# Designing a minibinder for a DUF4426 protein

The target is a DUF4426 domain-containing protein from Gammaproteobacteria.

Target sequence: MSKFFLVNLIASIMLFSLPSQAEQKAQLGNYEVHYVAFNSTFIPAEVAKIYGLQRSRYNGLINITVLDSKSANKTPVAVNISGTARNLIGNQKNLEFKEIREGESIYYIAELRHSNEETFRFKLTIDDGKSQQLLEFQQKFYVD

Starting binder sequence: SLRRLYRKLFPVLRRAQREGAPAAEIRRALFREGRREAREGNASPHTGEQAAQILFEFRGGPMMSALEAFAQ

Every structure and outcome here is a computer prediction, and none is measured in the laboratory.

## Arginine 27 to phenylalanine, glutamate 57 to leucine

Replacing binder arginine 27 with phenylalanine and glutamate 57 with leucine is predicted to destabilize the complex. In the starting binder, Arg27 on helix 2 only grazes target Gln21 and Ala22, while Glu57 on helix 3 rests against Val36 in a target strand. With both charges exchanged for hydrophobic groups, no reliable binding arrangement emerges, and either replacement could be responsible. The starting sequence remains the working design.

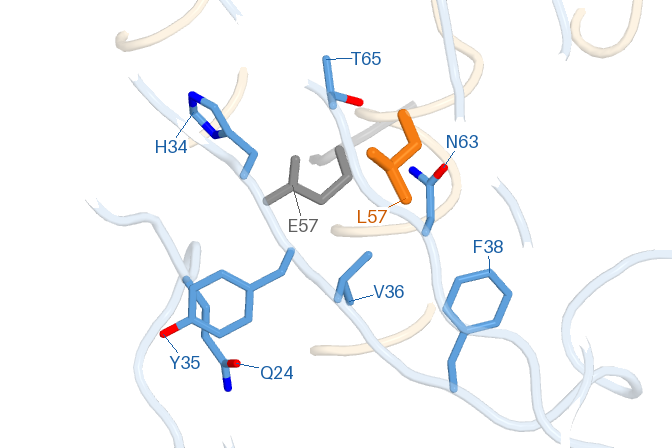
Glutamate 57 to leucine near target His34, Val36 and Asn63, with the old side chain gray, the new one orange and target residues blue. Each close-up shows one of several predicted models, with close polar atoms joined by dashes; the text follows the consensus of the predictions, so the two can differ.

## Tyrosine 6 to phenylalanine, isoleucine 54 to serine

This candidate, changing tyrosine 6 to phenylalanine and isoleucine 54 to serine, is expected to be a weaker binder. Binder Tyr6, on helix 1, hydrogen bonds to the backbone of target Phe42, and binder Ile54, on helix 3, lies against target Phe38 and Phe42. Phenylalanine lacks the hydroxyl, and serine offers little to aromatic rings. Either loss could explain why the binder's placement becomes uncertain.

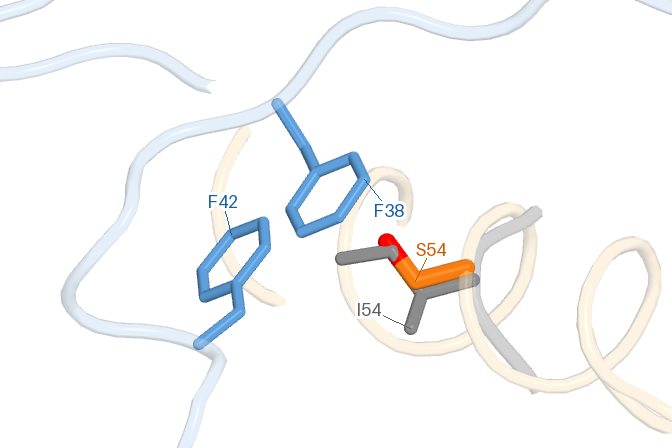
Isoleucine 54 to serine beside target Phe38 and Phe42.

## Tyrosine 6 to leucine

On its own, tyrosine 6 to leucine is predicted to destabilize the complex. Leucine's side chain cannot form the hydrogen bond to the backbone of target Phe42, and the candidate has no dependable pose. Hydrophobic bulk alone seems insufficient at this position, so Tyr6 stays.

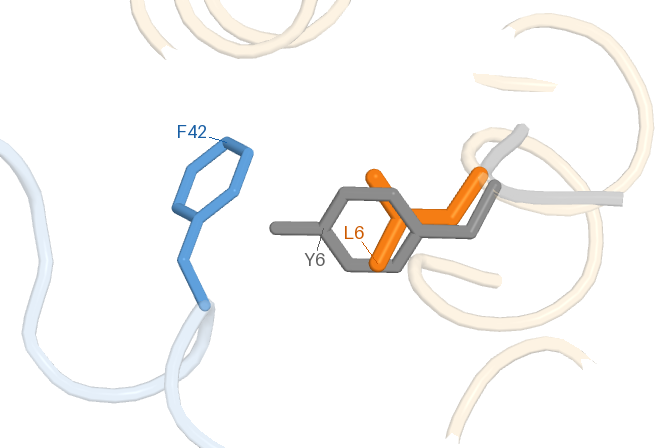
Tyrosine 6 to leucine beside target Phe42.

## Histidine 46 to methionine, glutamate 57 to histidine

Together, histidine 46 to methionine and glutamate 57 to histidine are expected to make a much stronger binder. Both sit on helix 3. Met46 meets Tyr142 in a target loop, as the histidine did. Where Glu57 touched only target Val36, His57 lies along His34, Tyr35 and Val36 and hydrogen bonds to target Asn63. A flat ring with polar nitrogens can serve both purposes.

Elsewhere, binder Gln50 gains a hydrogen bond to the backbone of target Asn39, and binder Met63 reaches target Ile43 and Tyr107. The contacts point toward His57, although this pair cannot separate the two effects. Both replacements enter the working design.

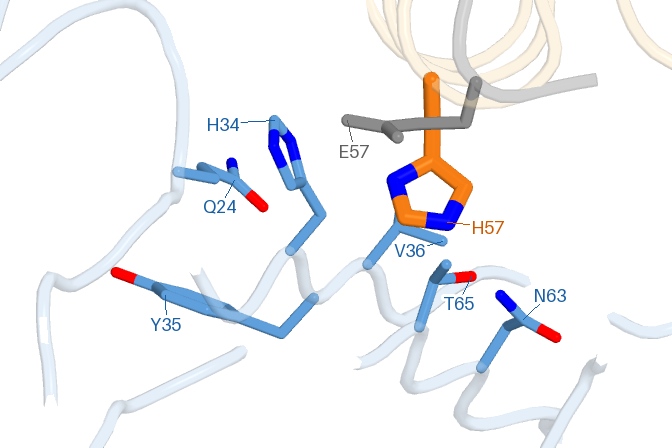
Glutamate 57 to histidine among target His34, Tyr35, Val36 and Asn63.

## Alanine 66 to lysine

Alanine 66 to lysine is predicted to stabilize the complex. The alanine, on helix 4, hardly reaches target Val47. Lysine extends across Val47, Ile50 and Tyr51 of a target helix and forms a salt bridge with target Glu102. Its hydrocarbon stem and charged tip plausibly suit a hydrophobic patch with an acid beside it. Lys66 is carried forward.

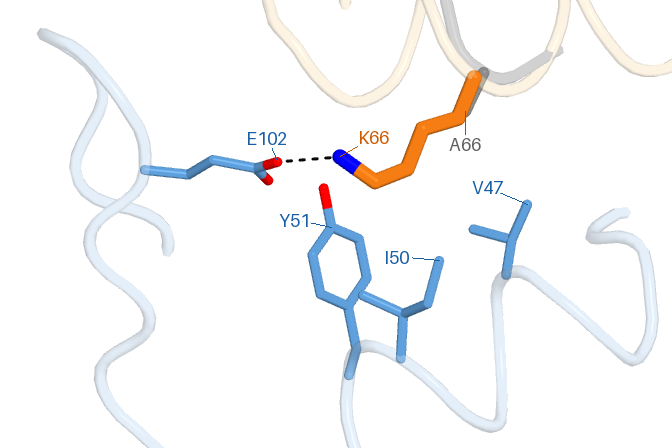
Alanine 66 to lysine with target Val47, Ile50, Tyr51 and Glu102.

## Glutamine 53 to serine, proline 62 to valine

A weaker binder is expected from glutamine 53 to serine combined with proline 62 to valine. On helix 3, Ser53 hydrogen bonds to target Gln24 but gives up the glutamine's contact with Val36. On helix 4, Pro62 fits against target Glu102, Ser105 and Tyr107, whereas valine packs only against Glu102 and makes a backbone hydrogen bond to Tyr107.

Binder Arg27 and Phe56 gain contacts with target Gln24, while binder Lys66 leaves target Ile50 and Tyr51. The lost packing may outweigh the new bonds, and neither replacement is kept.

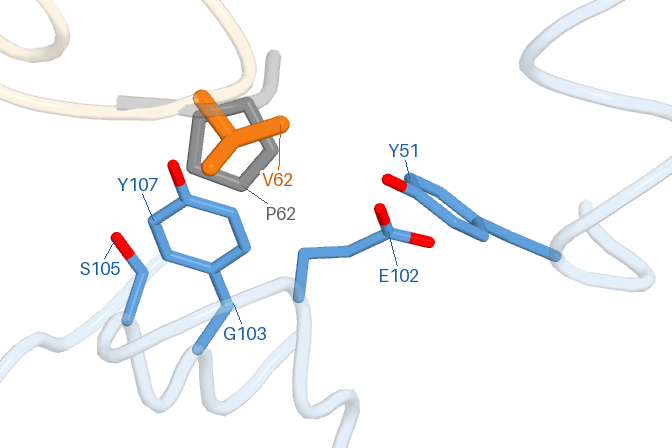
Proline 62 to valine near target Glu102, Ser105 and Tyr107.

## Threonine 47 to valine

Changing binder threonine 47 to valine is predicted to stabilize the complex. Both side chains press against target Phe42 from helix 3, so no new contact explains the gain. Valine has nearly the shape of threonine, with a methyl in place of the hydroxyl, which probably makes it a better neighbor for an aromatic ring. It joins the working design.

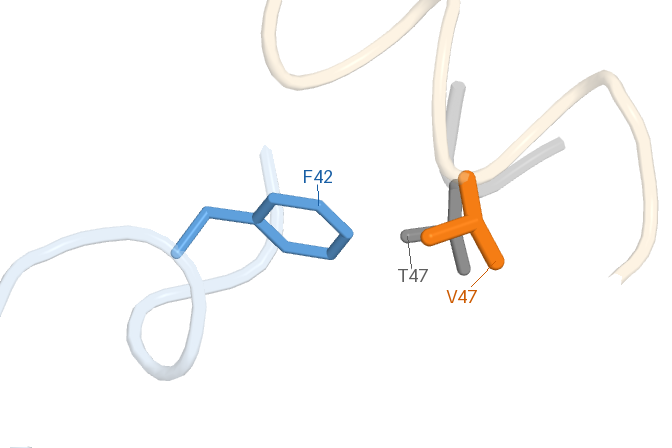
Threonine 47 to valine against target Phe42.

## Methionine 46 to histidine

Reverting methionine 46 to histidine leaves the predicted stability essentially unchanged. Histidine keeps the contact with target Tyr142 and adds a hydrogen bond to target Asp144, to no evident benefit. This suggests that His57 supplied most of the gain when the two positions changed together. The working design retains Met46.

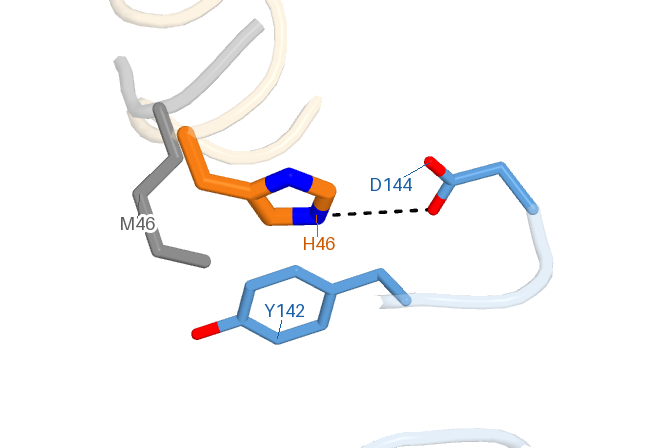
Methionine 46 to histidine beside target Tyr142 and Asp144.

## Histidine 57 to isoleucine

With histidine 57 to isoleucine, the candidate is expected to be a far weaker binder, and its position on the target becomes unresolved. Isoleucine is branched and nonpolar. It cannot reproduce the hydrogen bond to target Asn63 and probably fits less well than a flat ring along target His34, Tyr35 and Val36. His57 stays.

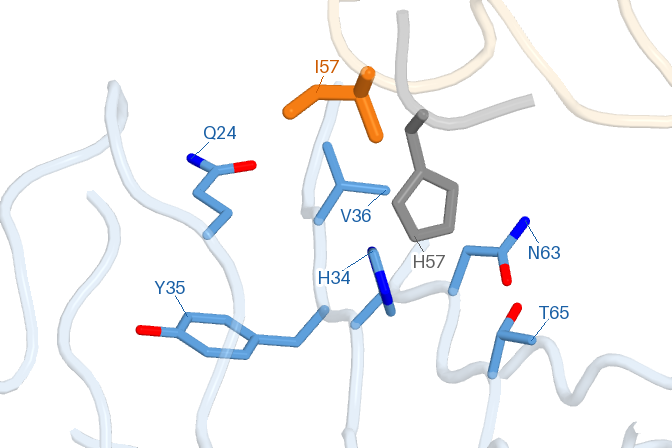
Histidine 57 to isoleucine near target His34, Tyr35, Val36 and Asn63.

## Phenylalanine 58 to leucine, proline 62 to lysine

Phenylalanine 58 to leucine, paired with proline 62 to lysine, is predicted to destabilize the complex greatly. Binder Phe58, on helix 3, spans target Phe38, Asn63 and Tyr107, but the smaller leucine only brushes the last two. Lys62 keeps just Glu102 of the proline's target partners, without forming a salt bridge.

Binder Gln50 also shifts its hydrogen bond from the backbone of target Asn39 to that of Ala37, and binder Gln53 loses its bond to target Gln24. Both replacements thin the packing around target Tyr107, a likely cost, and both are discarded.

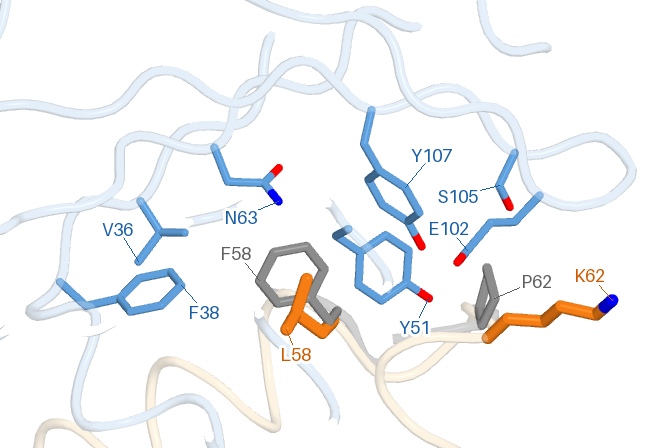
Phenylalanine 58 to leucine and proline 62 to lysine near target Phe38, Asn63, Glu102 and Tyr107.

## Phenylalanine 56 to threonine, methionine 63 to lysine

A much weaker binder is expected when phenylalanine 56 to threonine accompanies methionine 63 to lysine. Binder Phe56, on helix 3, scarcely meets target Glu23. Binder Met63, on helix 4, nestles among target Ile43, Val47, Tyr51 and Tyr107, with a backbone hydrogen bond to Tyr107. The candidate yields no trustworthy pose. Placing a charge in that hydrophobic pocket is the likelier cause, though Phe56 could also support the binder's fold.

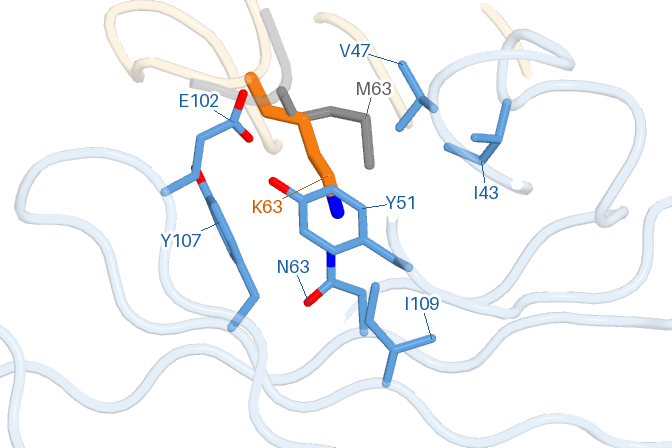
Methionine 63 to lysine among target Ile43, Val47, Tyr51 and Tyr107.

## Arginine 27 to alanine, methionine 63 to glutamine

Arginine 27 to alanine with methionine 63 to glutamine is predicted to destabilize the complex severely. Binder Arg27 rests on target Glu23 in the working design, a contact alanine is probably too short to keep. Glutamine is close to methionine in length but brings a polar amide to the pocket. Again no clear pose results, which fits a preference for a nonpolar residue 63, although neither test changes that position alone.

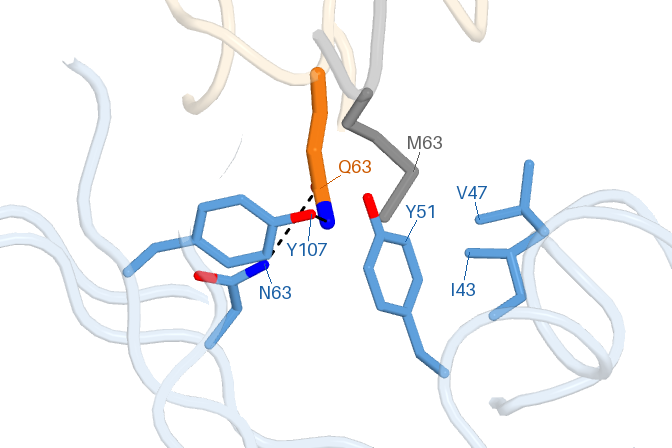
Methionine 63 to glutamine among target Ile43, Val47, Tyr51 and Tyr107.

## Leucine 67 to arginine

The single replacement of leucine 67 with arginine is expected to give a far weaker binder. Leu67, on helix 4, covers Pro44 in a target loop, a compact nonpolar pairing. Arginine is longer and charged and may be hard to accommodate there. Without a credible arrangement for the candidate, that remains an inference. Leu67 is retained.

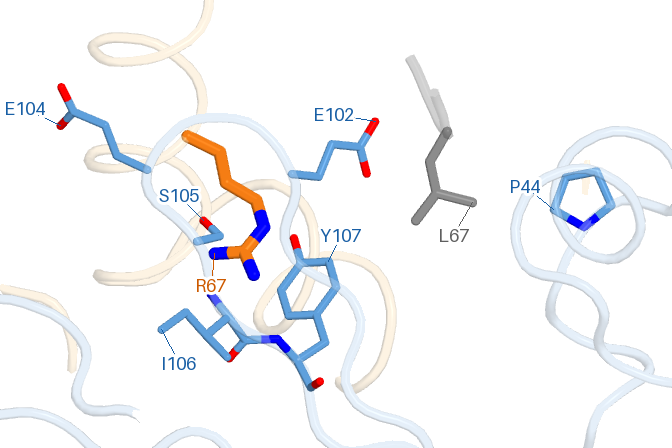
Leucine 67 to arginine, laid onto the working design's pose, near target Pro44, Glu102 and Tyr107.

## Tyrosine 6 to glutamate

Tyrosine 6 to glutamate is predicted to destabilize the complex sharply, leaving the binder's placement in doubt. Glutamate is polar, but it is shorter than tyrosine, has no ring and normally cannot donate a hydrogen bond. Tyrosine's bond to the backbone of target Phe42 seems to need a hydroxyl held at the proper distance, which phenylalanine and leucine also lack.

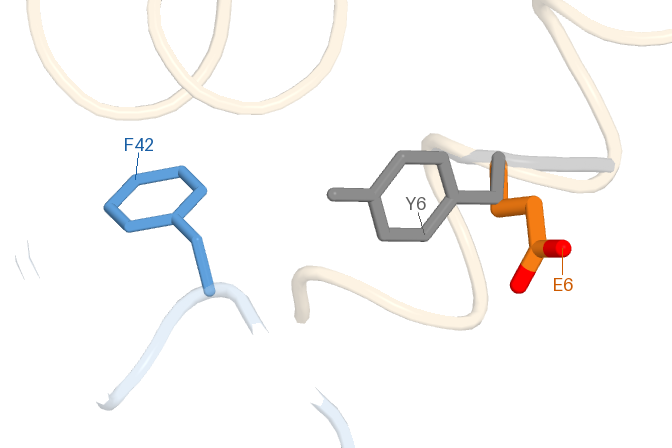
Tyrosine 6 to glutamate, laid onto the working design's pose, beside target Phe42.

## Methionine 46 to tyrosine

For methionine 46 to tyrosine, the expected binding strength is about the same. Tyrosine keeps target Tyr142, adds contact with Phe42 and hydrogen bonds to Asn39. Meanwhile, binder Gln50 loses its contacts with target Phe38 and Asn39 and bonds to the backbone of Ala37 instead. The gains and losses may cancel, and Met46 remains.

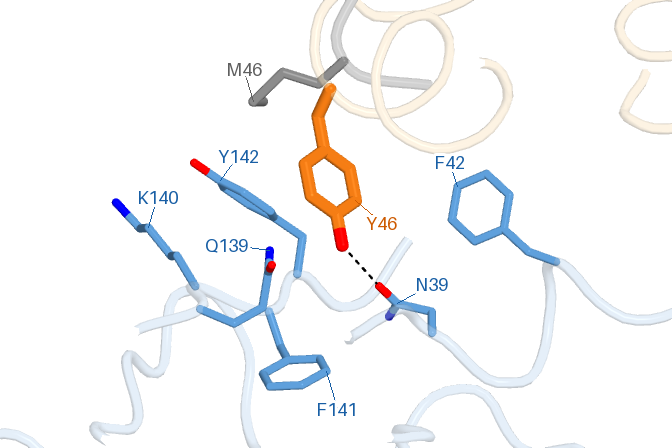
Methionine 46 to tyrosine near target Asn39, Phe42 and Tyr142.

## Histidine 57 to tyrosine, methionine 63 to tyrosine

Introducing both histidine 57 to tyrosine and methionine 63 to tyrosine is expected to make a much weaker binder. Binder His57 fits between the target's Val36 strand and Asn63, and flexible binder Met63 occupies the pocket beside target Tyr107. A larger, rigid ring could crowd either site, but the prediction settles on no pose that would show which. Neither replacement is adopted.

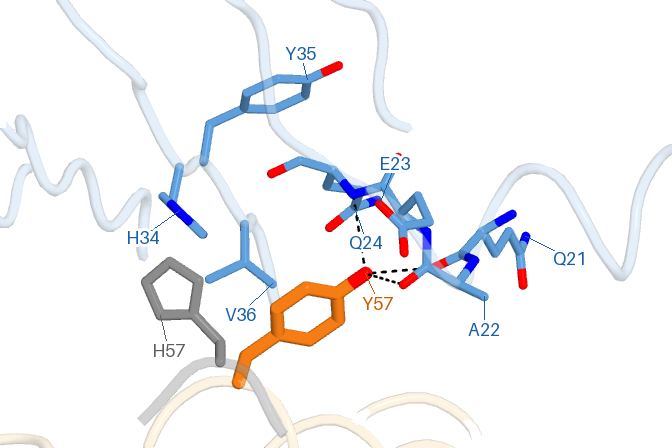
Histidine 57 to tyrosine near target Gln24, His34, Tyr35 and Val36.

## Histidine 57 to alanine

Trimming histidine 57 to alanine is predicted to destabilize the complex greatly. Alanine still touches target Val36 but loses His34, Tyr35 and the hydrogen bond to Asn63. Farther away, binder Met63 separates from target Val47, and binder Lys66 from target Ile50. Since alanine adds no bulk, the result suggests that the histidine ring contributes directly and may help seat helix 4 as well. His57 is kept.

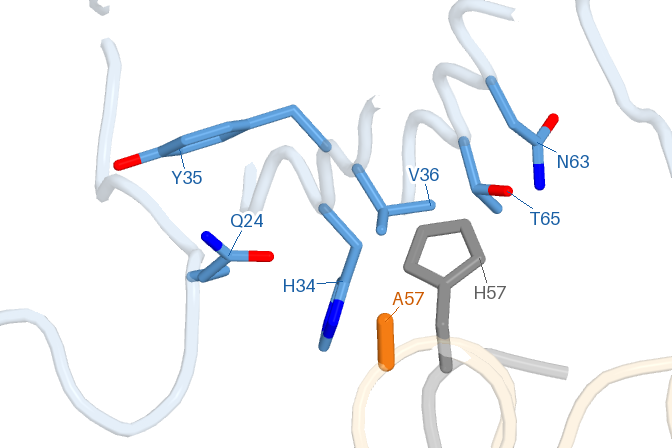
Histidine 57 to alanine near target His34, Tyr35, Val36 and Asn63.

## Glutamine 50 to tyrosine, phenylalanine 70 to leucine

The candidate with glutamine 50 to tyrosine and phenylalanine 70 to leucine is expected to be a far weaker binder. On helix 3, Tyr50 keeps the glutamine's packing against target Phe38, Asn39 and Phe42 and adds Tyr142, while its hydrogen bond moves from the backbone of Asn39 to that of Lys140. On helix 4, Leu70 meets target Pro44, as the phenylalanine did.

Binder Arg27 gains a bond to target Gln24 and binder Gln53 loses one, while binder Ala51 and Lys66 part from target Phe42 and Ile50, respectively. The interface may be shifting, but these contacts do not clearly explain so large a drop. Both replacements are set aside.

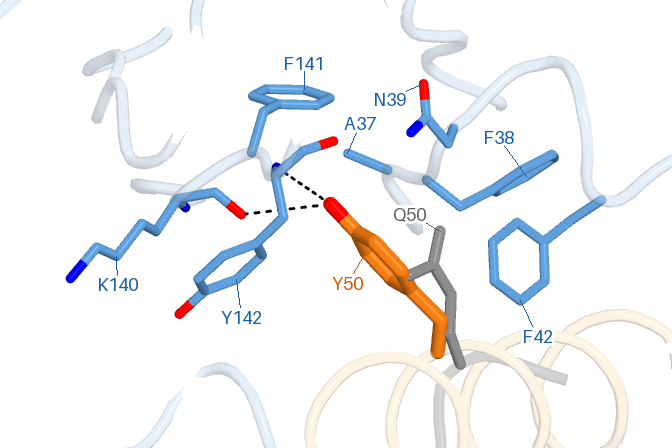
Glutamine 50 to tyrosine among target Phe38, Asn39, Phe42, Lys140 and Tyr142.

## Methionine 46 to histidine, lysine 66 to alanine

Restoring two starting residues, through methionine 46 to histidine and lysine 66 to alanine, has little effect on predicted stability. His46 touches target Tyr142 and hydrogen bonds to Asp144. Ala66 only skims target Pro44 and Val47, giving up the lysine's packing and its salt bridge to Glu102. Binder Gln50 switches from target Asn39 to Ala37, and binder Gln53 loses its bond to target Gln24.

The contacts do not explain why these losses cost so little. Lysine's earlier benefit may depend on the surrounding sequence. The working design keeps Met46 and Lys66.

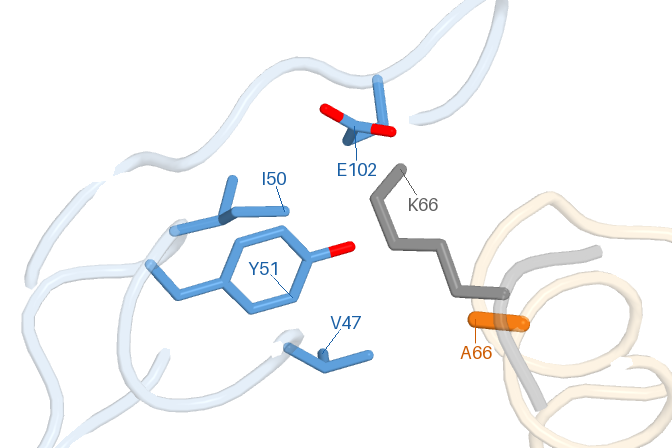
Lysine 66 to alanine near target Val47, Ile50, Tyr51 and Glu102.

## The resulting design

The best design overall carries histidine 46 to methionine, threonine 47 to valine, glutamate 57 to histidine and alanine 66 to lysine. It is expected to be a much stronger binder than the starting sequence, and its interface is predicted with confidence.

Final binder sequence: SLRRLYRKLFPVLRRAQREGAPAAEIRRALFREGRREAREGNASPMVGEQAAQILFHFRGGPMMSKLEAFAQ

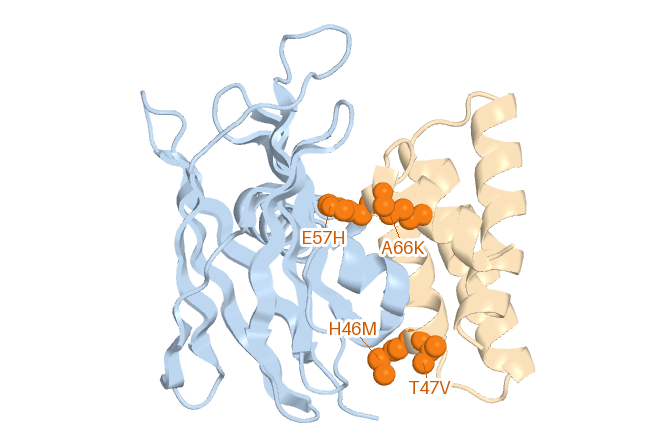
The final complex, with the target pale blue, the binder pale orange and the side chains that differ from the start as orange spheres.

## What this target wants from a binder

The predictions favor histidine at binder position 57, where a small polar ring can lie along target His34 to Val36 and bond to Asn63. Around target Phe42, they favor binder Tyr6 for its backbone hydrogen bond and nonpolar valine at binder position 47. Binder Leu67 suits target Pro44.

Evidence from paired replacements, which is less direct, supports keeping binder Gln50, Ile54 and Phe58 near target Phe38, binder Pro62 against target Tyr107, and a flexible, nonpolar Met63 in the adjoining pocket. Binder Lys66 can bridge to target Glu102 but appears dispensable, and binder position 46 accepts methionine, histidine or tyrosine.

The predictions argue against replacing binder Tyr6 or His57, putting arginine at 67, and probably introducing polar or bulky groups at 63. They favor side chains matched in shape and polarity to their patch of the target, since added contacts often bring no predicted gain.